Fitting a helical minibinder to a CHRD domain-containing protein

A methionine stands out on a strand of the target, a CHRD domain-containing protein from Acetobacter. Its flexible, nonpolar side chain belongs to a site that also includes valines, a tyrosine and an arginine.

The target sequence is: MTLPRKPVLRMVLAAGLLAAGTLAAPAHAQRSMLFSGTFAAEHGAPAQAHGNVVALYYAGAHVLRYTVTWNGLSGPVTIAHLHGPALPGKDGPPEVTVHGPYKSPLSGSVMLSADTERDLMDGRVYLNLHTQKYPNGEARAWLAKSE

The starting binder is: DDDEEERERFIDGAERLAARLYRRLRRARRDGAPEREIRSYESRLLRLADLVWDAVQDGNYDEARDEILALAA

In silico complex, binder last:
């Protein structure tokens, strides 16, 4: 009988109250940060798509690592992007291409530019899935910071 | 918990090596280094992030640490 392991990366770095010579980090600029979102339909697509994105941002490497799951799309994913900056209910331009192959679950990583990093920290980035029927995007998941 | 302490030490070390490698990438971009050199740094940073993720899931820190050191050499 094996006990479950704790696979989850600890994301919280407390500001150093005791440490001379350490810099206090703002809550939104932690070294590794967890983001997640649930897919919802976009661009008039039916609300049948479901799934989620879980992502970890490694601040030292400037790398976002993600796992994406989906089901219920009108057809195969043709391309996926991170889009931003955008406010809720609005579209943003593509900032990053999410690489295939586009089979669920999809895992991968991407380096973020300073602009995309800022947009992510501001809650203005979503990951979306494009299909042949919805070439401007069928489903999107807003990447919300997790505690 | 000994596993949690070991994981935290591993992550801290990996982040320091990642930051070092990223500074080299920033310098290479600033100095107009060849495209292949820029892509090499980027690939190493992407690989480092994957190694950290896998090690945290599997608990196999020693092998990951060795490869991360090689990436950041």
């Amino acid at each position: 009988m094996t006990l479950p392991r704790k696979p989850v990366l600890r994301m919280v770095l407390a500001a150093g109250l005791l440490a001379a010579g350490t810099l206090a980090a703002p809550a939104h600029a932690q070294r590794s940060m967890l983001f997640s979102g649930t897919f919802a339909a976009e661009h008039g697509a039916p609300a049948q798509a479901h799934g989620n994105v879980v992502a970890l941002y490694y601040a030292g490497a400037h790398v976002l690592r993600y796992t994406v799951t989906w089901n219920g799309l009108s057809g195969p994913v043709t391309i996926a992007h991170l889009h931003g900056p955008a406010l809720p209910g609005k579209d943003g331009p593509p900032e990053v291409t999410v690489h295939g192959p586009y089979k669920s679950p999809l895992s991968g990583s991407v380096m973020l530019s300073a602009d995309t990093e800022r947009d992510l920290m501001d809650g203005r980035v979503y990951l979306n899935l494009h299909t042949q029927k919805y070439p401007n995007g069928e489903a999107r998941a807003w990447l919300a910071k997790s505690e | 918990d000994d596993d949690e302490e070991e994981r935290e030490r591993f992550i801290d070390g990996a982040e320091r090596l990642a930051a070092r490698l990223y500074r080299r990438l920033r310098r290479a971009r600033r100095d107009g280094a060849p495209e292949r050199e820029i892509r090499s740094y980027e690939s190493r940073l992407l690989r480092l992030a994957d190694l950290v993720w896998d090690a945290v899931q599997d608990g196999n820190y020693d092998e990951a640490r060795d490869e991360i050191l090689a990436l950041a050499a």

All structures and outcomes described here are computed predictions, and none has been measured. Mutations always refer to the binder.

At the outset, binder Y22 and L25 on helix 1 join E42, L45 and L46 on helix 2 around that methionine, target M111. Further along helix 2, A49, V52 and W53 cover target L56, Y58 and V63, while binder D50 forms a salt bridge with target R65.

If the binder undergoes E15Q and L46A, its complex is predicted to form less readily. Binder E15 lay against target R31, and L46 spanned target V63, S109, V110 and M111. The variant cannot be placed reliably. Losing the leucine's broad nonpolar surface is a plausible cause, though either mutation could contribute. The starting design remains the running best.

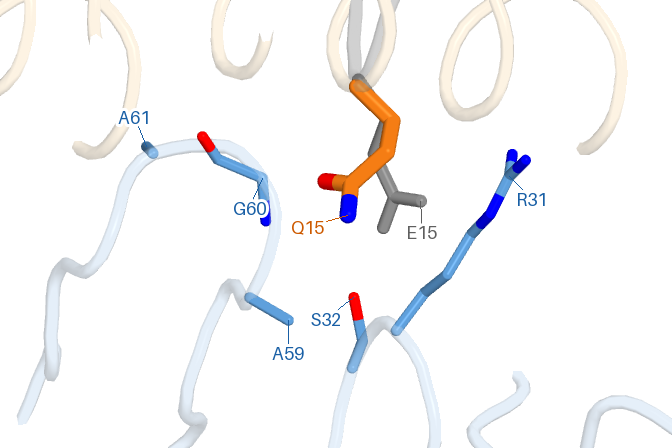
E15Q is laid onto the earlier pose near target R31, S32 and A61, with the old side chain gray, the new one orange and target residues blue. These views use one predicted model apiece and draw its polar contacts as dashes; the text counts only contacts that most of the models share.

The binder bearing A18G and L25H outperforms the running best in prediction. Both helix 1 contacts become lighter: G18 grazes target G60 and A61, and H25 grazes target M111. The binder shifts, bringing A19 onto target G60 while E15 stops resting on target R31. Removing a methyl group may let the helix settle against the target loop. Both mutations are carried forward.

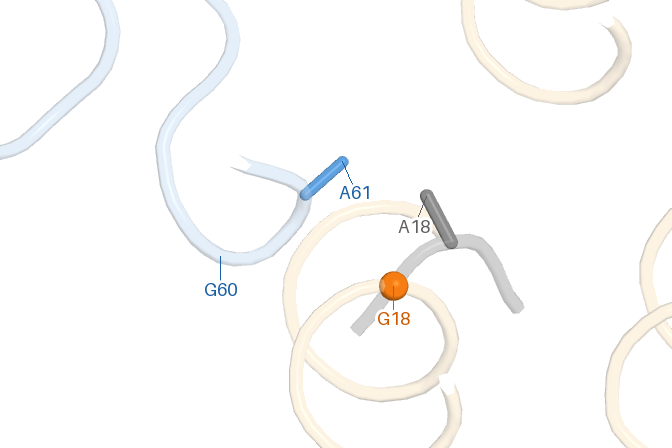
A18G is shown beside target G60 and A61.

For the D50R and V56F variant, predicted binding deteriorates sharply. Binder V56 had no lasting contact, whereas D50 paired with target R65. No dependable pose emerges, plausibly because an attraction between opposite charges becomes a repulsion between arginines.

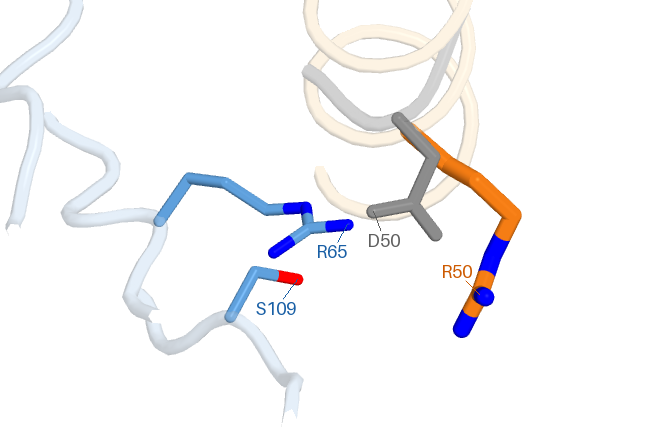
D50R is laid onto the earlier pose near target R65 and S109.

Under E4T and Y22F, computed affinity goes down. Binder position 4 loses only a faint contact with target L17. Binder F22 keeps the tyrosine's contacts with target H62 and M111 and adds target A61. The missing hydroxyl may matter, but the contacts do not explain the decline.

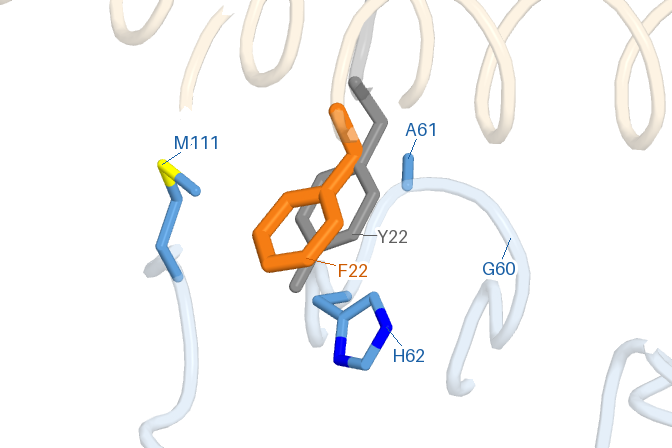
Y22F is shown with target G60, A61, H62 and M111.

The next step, G18A with E42S, merits a look because it greatly impairs predicted binding. It restores a methyl group beside target G60 and A61 and shortens a side chain that leaned on target M111, and no reliable pose remains. Crowding and lost packing could both contribute, although the starting design did accommodate A18.

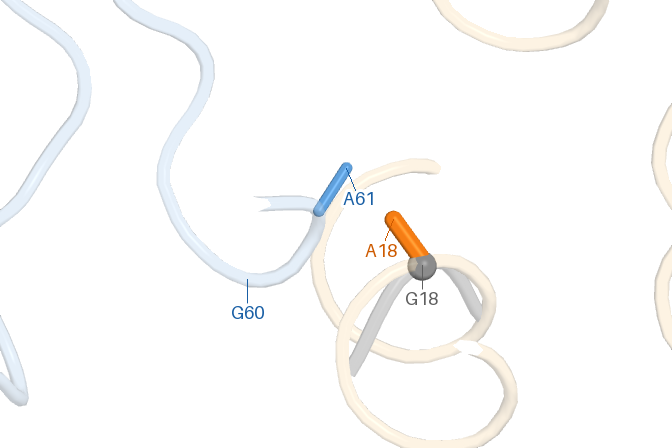
G18A is laid onto the earlier pose beside target G60 and A61.

If the binder takes A49V and V56E, the complex is expected to form more readily. Binder V49 retains the alanine's contacts with target Y58 and V63 and also reaches target R65, suggesting that valine fills the space better. Binder E56, like the valine it replaces, has no regular partner. As the pose shifts, binder I11 meets target R31, while A19 leaves target G60 and hydrogen bonds to target S32 and Y58 disappear. Both mutations are kept.

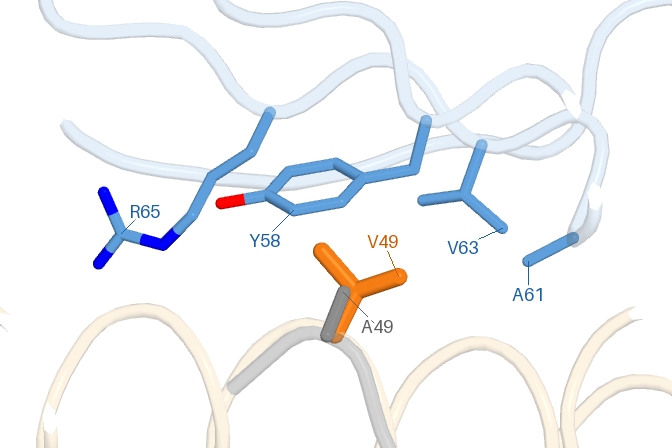
A49V is shown among target Y58, A61, V63 and R65.

The binder bearing G18F and D50E is predicted to fall far short of the running best. It docks differently, with F18 against target M11 and A15, and E50 against target P105 and hydrogen bonded to target S107. The salt bridge to target R65 is gone, although the charge is conserved. The phenyl ring may be too large for the space beside target G60 and A61.

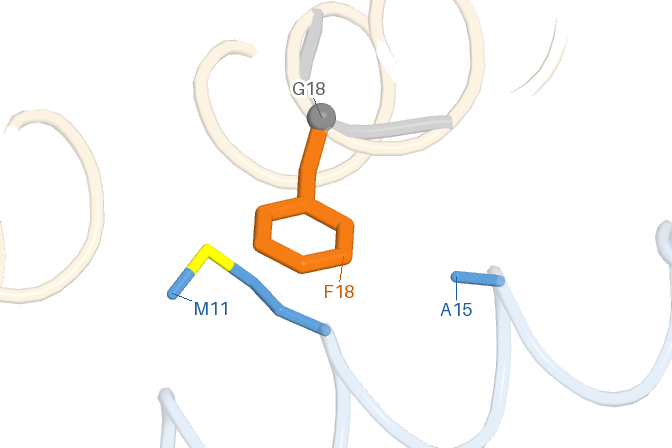
G18F is shown near target M11 and A15, with the old binder laid onto the new pose.

For the L46V and Q57D variant, modelled binding deteriorates greatly. Binder V46 still meets target V63 and S109 but no longer reaches target V110. Position 57 trades a glancing contact with target R5 for a salt bridge to target K6, and in the shifted pose binder D50 gains a hydrogen bond to target S109. These polar gains may not repay the loss of leucine's reach.

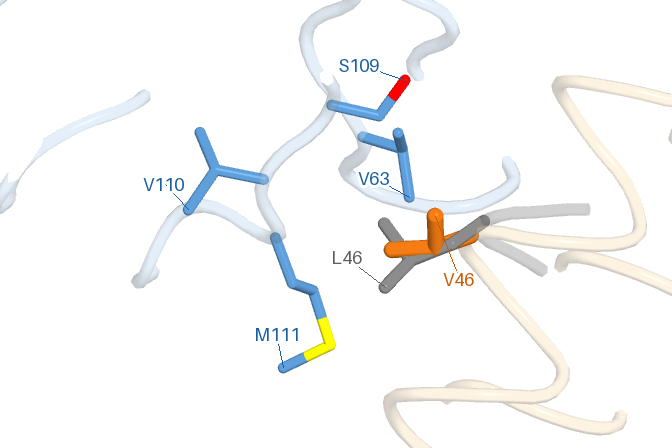
L46V is shown with target V63, S109, V110 and M111.

Under Q57W and Y61W, predicted affinity goes down steeply. Binder W57 spreads across target P4, R5, K6 and P7, where glutamine only brushed target R5, and position 61 has no lasting contact before or after. The contacts do not account for the loss, and they show that a wider footprint need not be a better one.

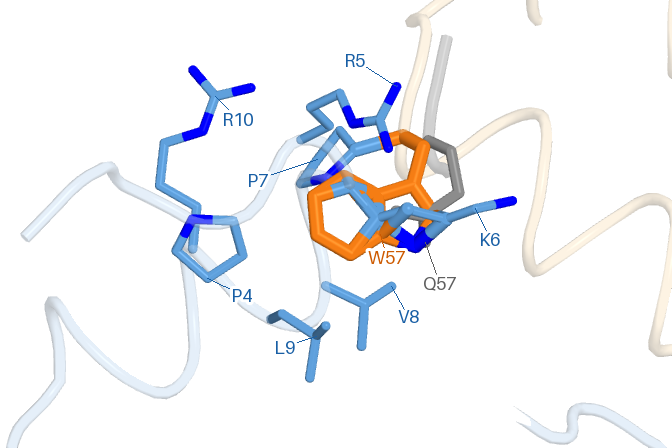
Q57W is shown along target residues P4 to R10.

V49W with D58T deserves attention because it severely impairs computed binding. Binder D58 had no regular partner, but V49 sat among target Y58, V63 and R65. The variant finds no convincing pose, perhaps because a rigid indole cannot fit where valine did.

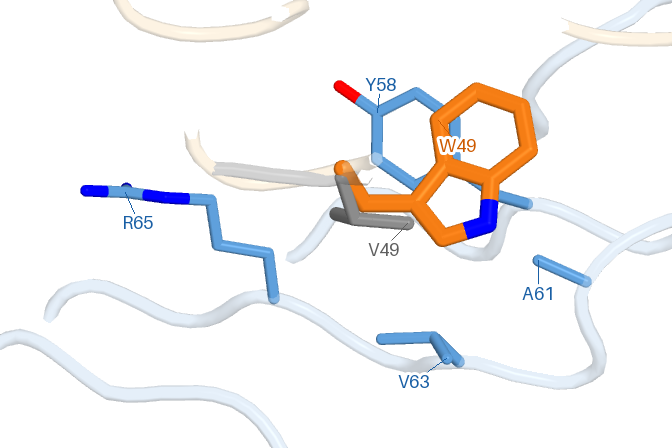
V49W is laid onto the earlier pose among target Y58, A61, V63 and R65.

If the binder undergoes L45T and W53Y, its complex is predicted to form more readily. Both smaller residues keep their partners: target A61 and M111 for T45, and target L56 and R65 for Y53. A shift returns binder A19 to target G60, while V49 draws back from target R65 and V52 from target Y58. Less bulk may let the helices seat better, though neither mutation is tested alone. Both are carried forward.

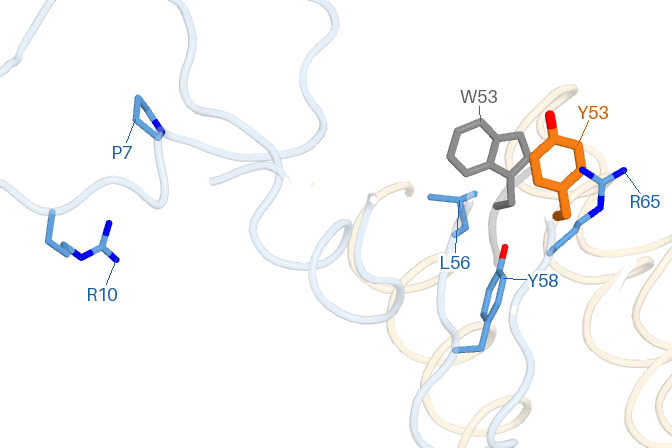
W53Y is shown with target L56, Y58 and R65.

The binder bearing E5R and E8D performs much like the running best in prediction. Binder position 5 still has no steady partner, and D8 gains a hydrogen bond to target H28 as the pose shifts. Such a bond may offer little over one to water. Neither mutation is kept.

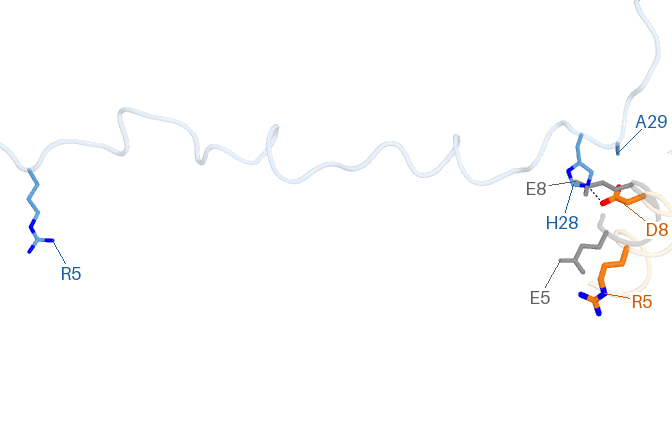
E8D and E5R are shown with target R5, H28 and A29.

For the E5R and E42M variant, binding is expected to deteriorate. Binder R5 again finds no partner, and M42 rests on target M111 as glutamate did, though the pose moves. Since E5R was tolerated in the previous step, suspicion falls on E42M, but the contacts offer no clear reason.

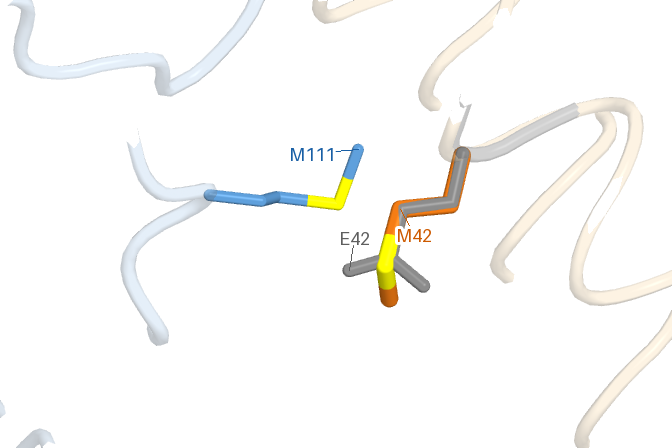
E42M is shown beside target M111, with the old binder laid onto the new pose.

Under E8D and V49L, modelled affinity goes down sharply. The binder can no longer be placed with confidence. E8D was tolerated earlier, so V49L is the likelier cause. Leucine branches further from the backbone than valine does and may collide with target Y58 and V63.

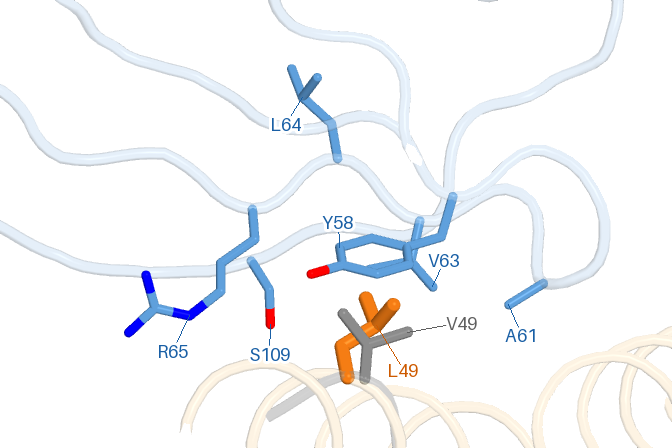
V49L is laid onto the earlier pose near target Y58, V63 and R65.

D1S with E8D is informative because it hardly moves predicted binding. Binder position 1, in a loop, has no lasting contact either way, and D8 only skims target H28 in a shifted pose. This strengthens the case against V49L in the preceding step. The running best stands.

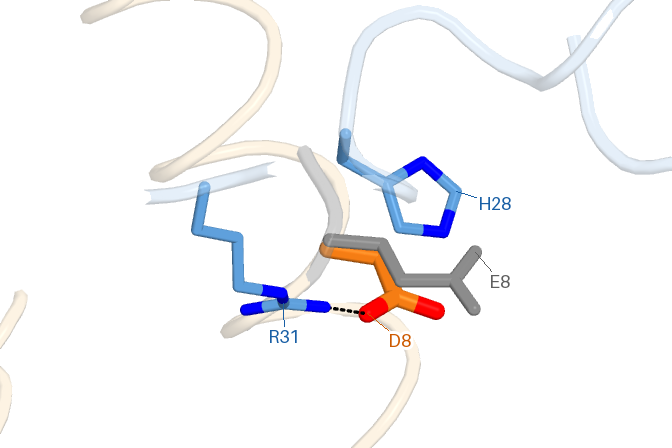
E8D is shown near target H28 and R31, with the old binder laid onto the new pose.

If the binder takes V49M and V52L, the complex is expected to form about as readily. Binder M49 keeps target Y58 and V63 and adds target A61, while position 52 loses its light touch on target Y58. With the shift, binder Y22 gains a hydrogen bond to target H62 and E15 loses a salt bridge to target R31. Unbranched methionine may bend into a space that leucine and tryptophan cannot use. The pair is not adopted.

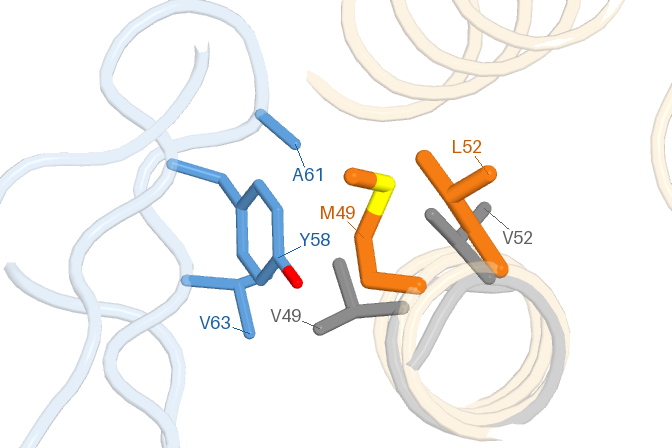
V49M and V52L are shown with target Y58, A61 and V63, with the old binder laid onto the new pose.

The best design overall carries A18G, L25H, L45T, A49V, W53Y and V56E. It is predicted to bind far better than the start, through a confidently modelled interface.

Its sequence is: DDDEEERERFIDGAERLGARLYRRHRRARRDGAPEREIRSYESRTLRLVDLVYDAEQDGNYDEARDEILALAA

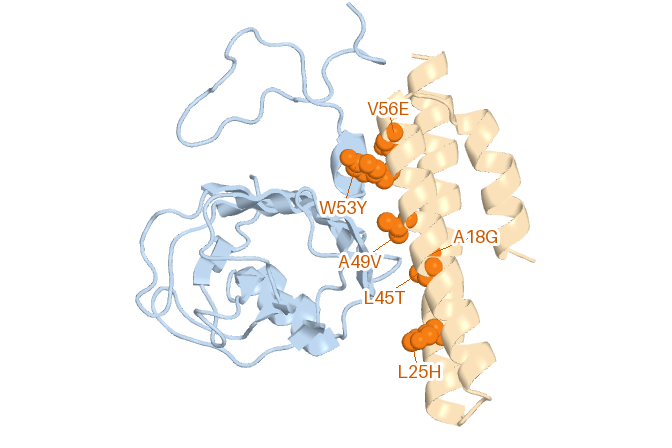
The final complex is shown with the target pale blue, the binder pale orange and the side chains that differ from the start as orange spheres.

Because the mutations come in pairs, the preferences of single positions are inferences. On binder helix 2, the predictions favor a leucine at 46 reaching across target V63, S109 and V110, a compact valine or pliable methionine at 49 against target Y58 and V63, and an aspartate at 50 paired with target R65. They also favor threonine at 45, on target A61 and M111, together with tyrosine at 53, on target L56 and R65. Binder Y22, H25 and E42 complete the group around target M111. On helix 1, glycine at 18 and alanine at 19 suit the loop at target G60, while binder I11 and the acidic D12 and E15 engage target R31.

The predictions disfavor designs that shorten binder L46, replace D50 or E42, remove the hydroxyl of Y22, enlarge G18, put leucine or tryptophan at 49, or put aspartate or tryptophan at 57. They favor a well-shaped fit over the target's strands more than extra contacts at the margins.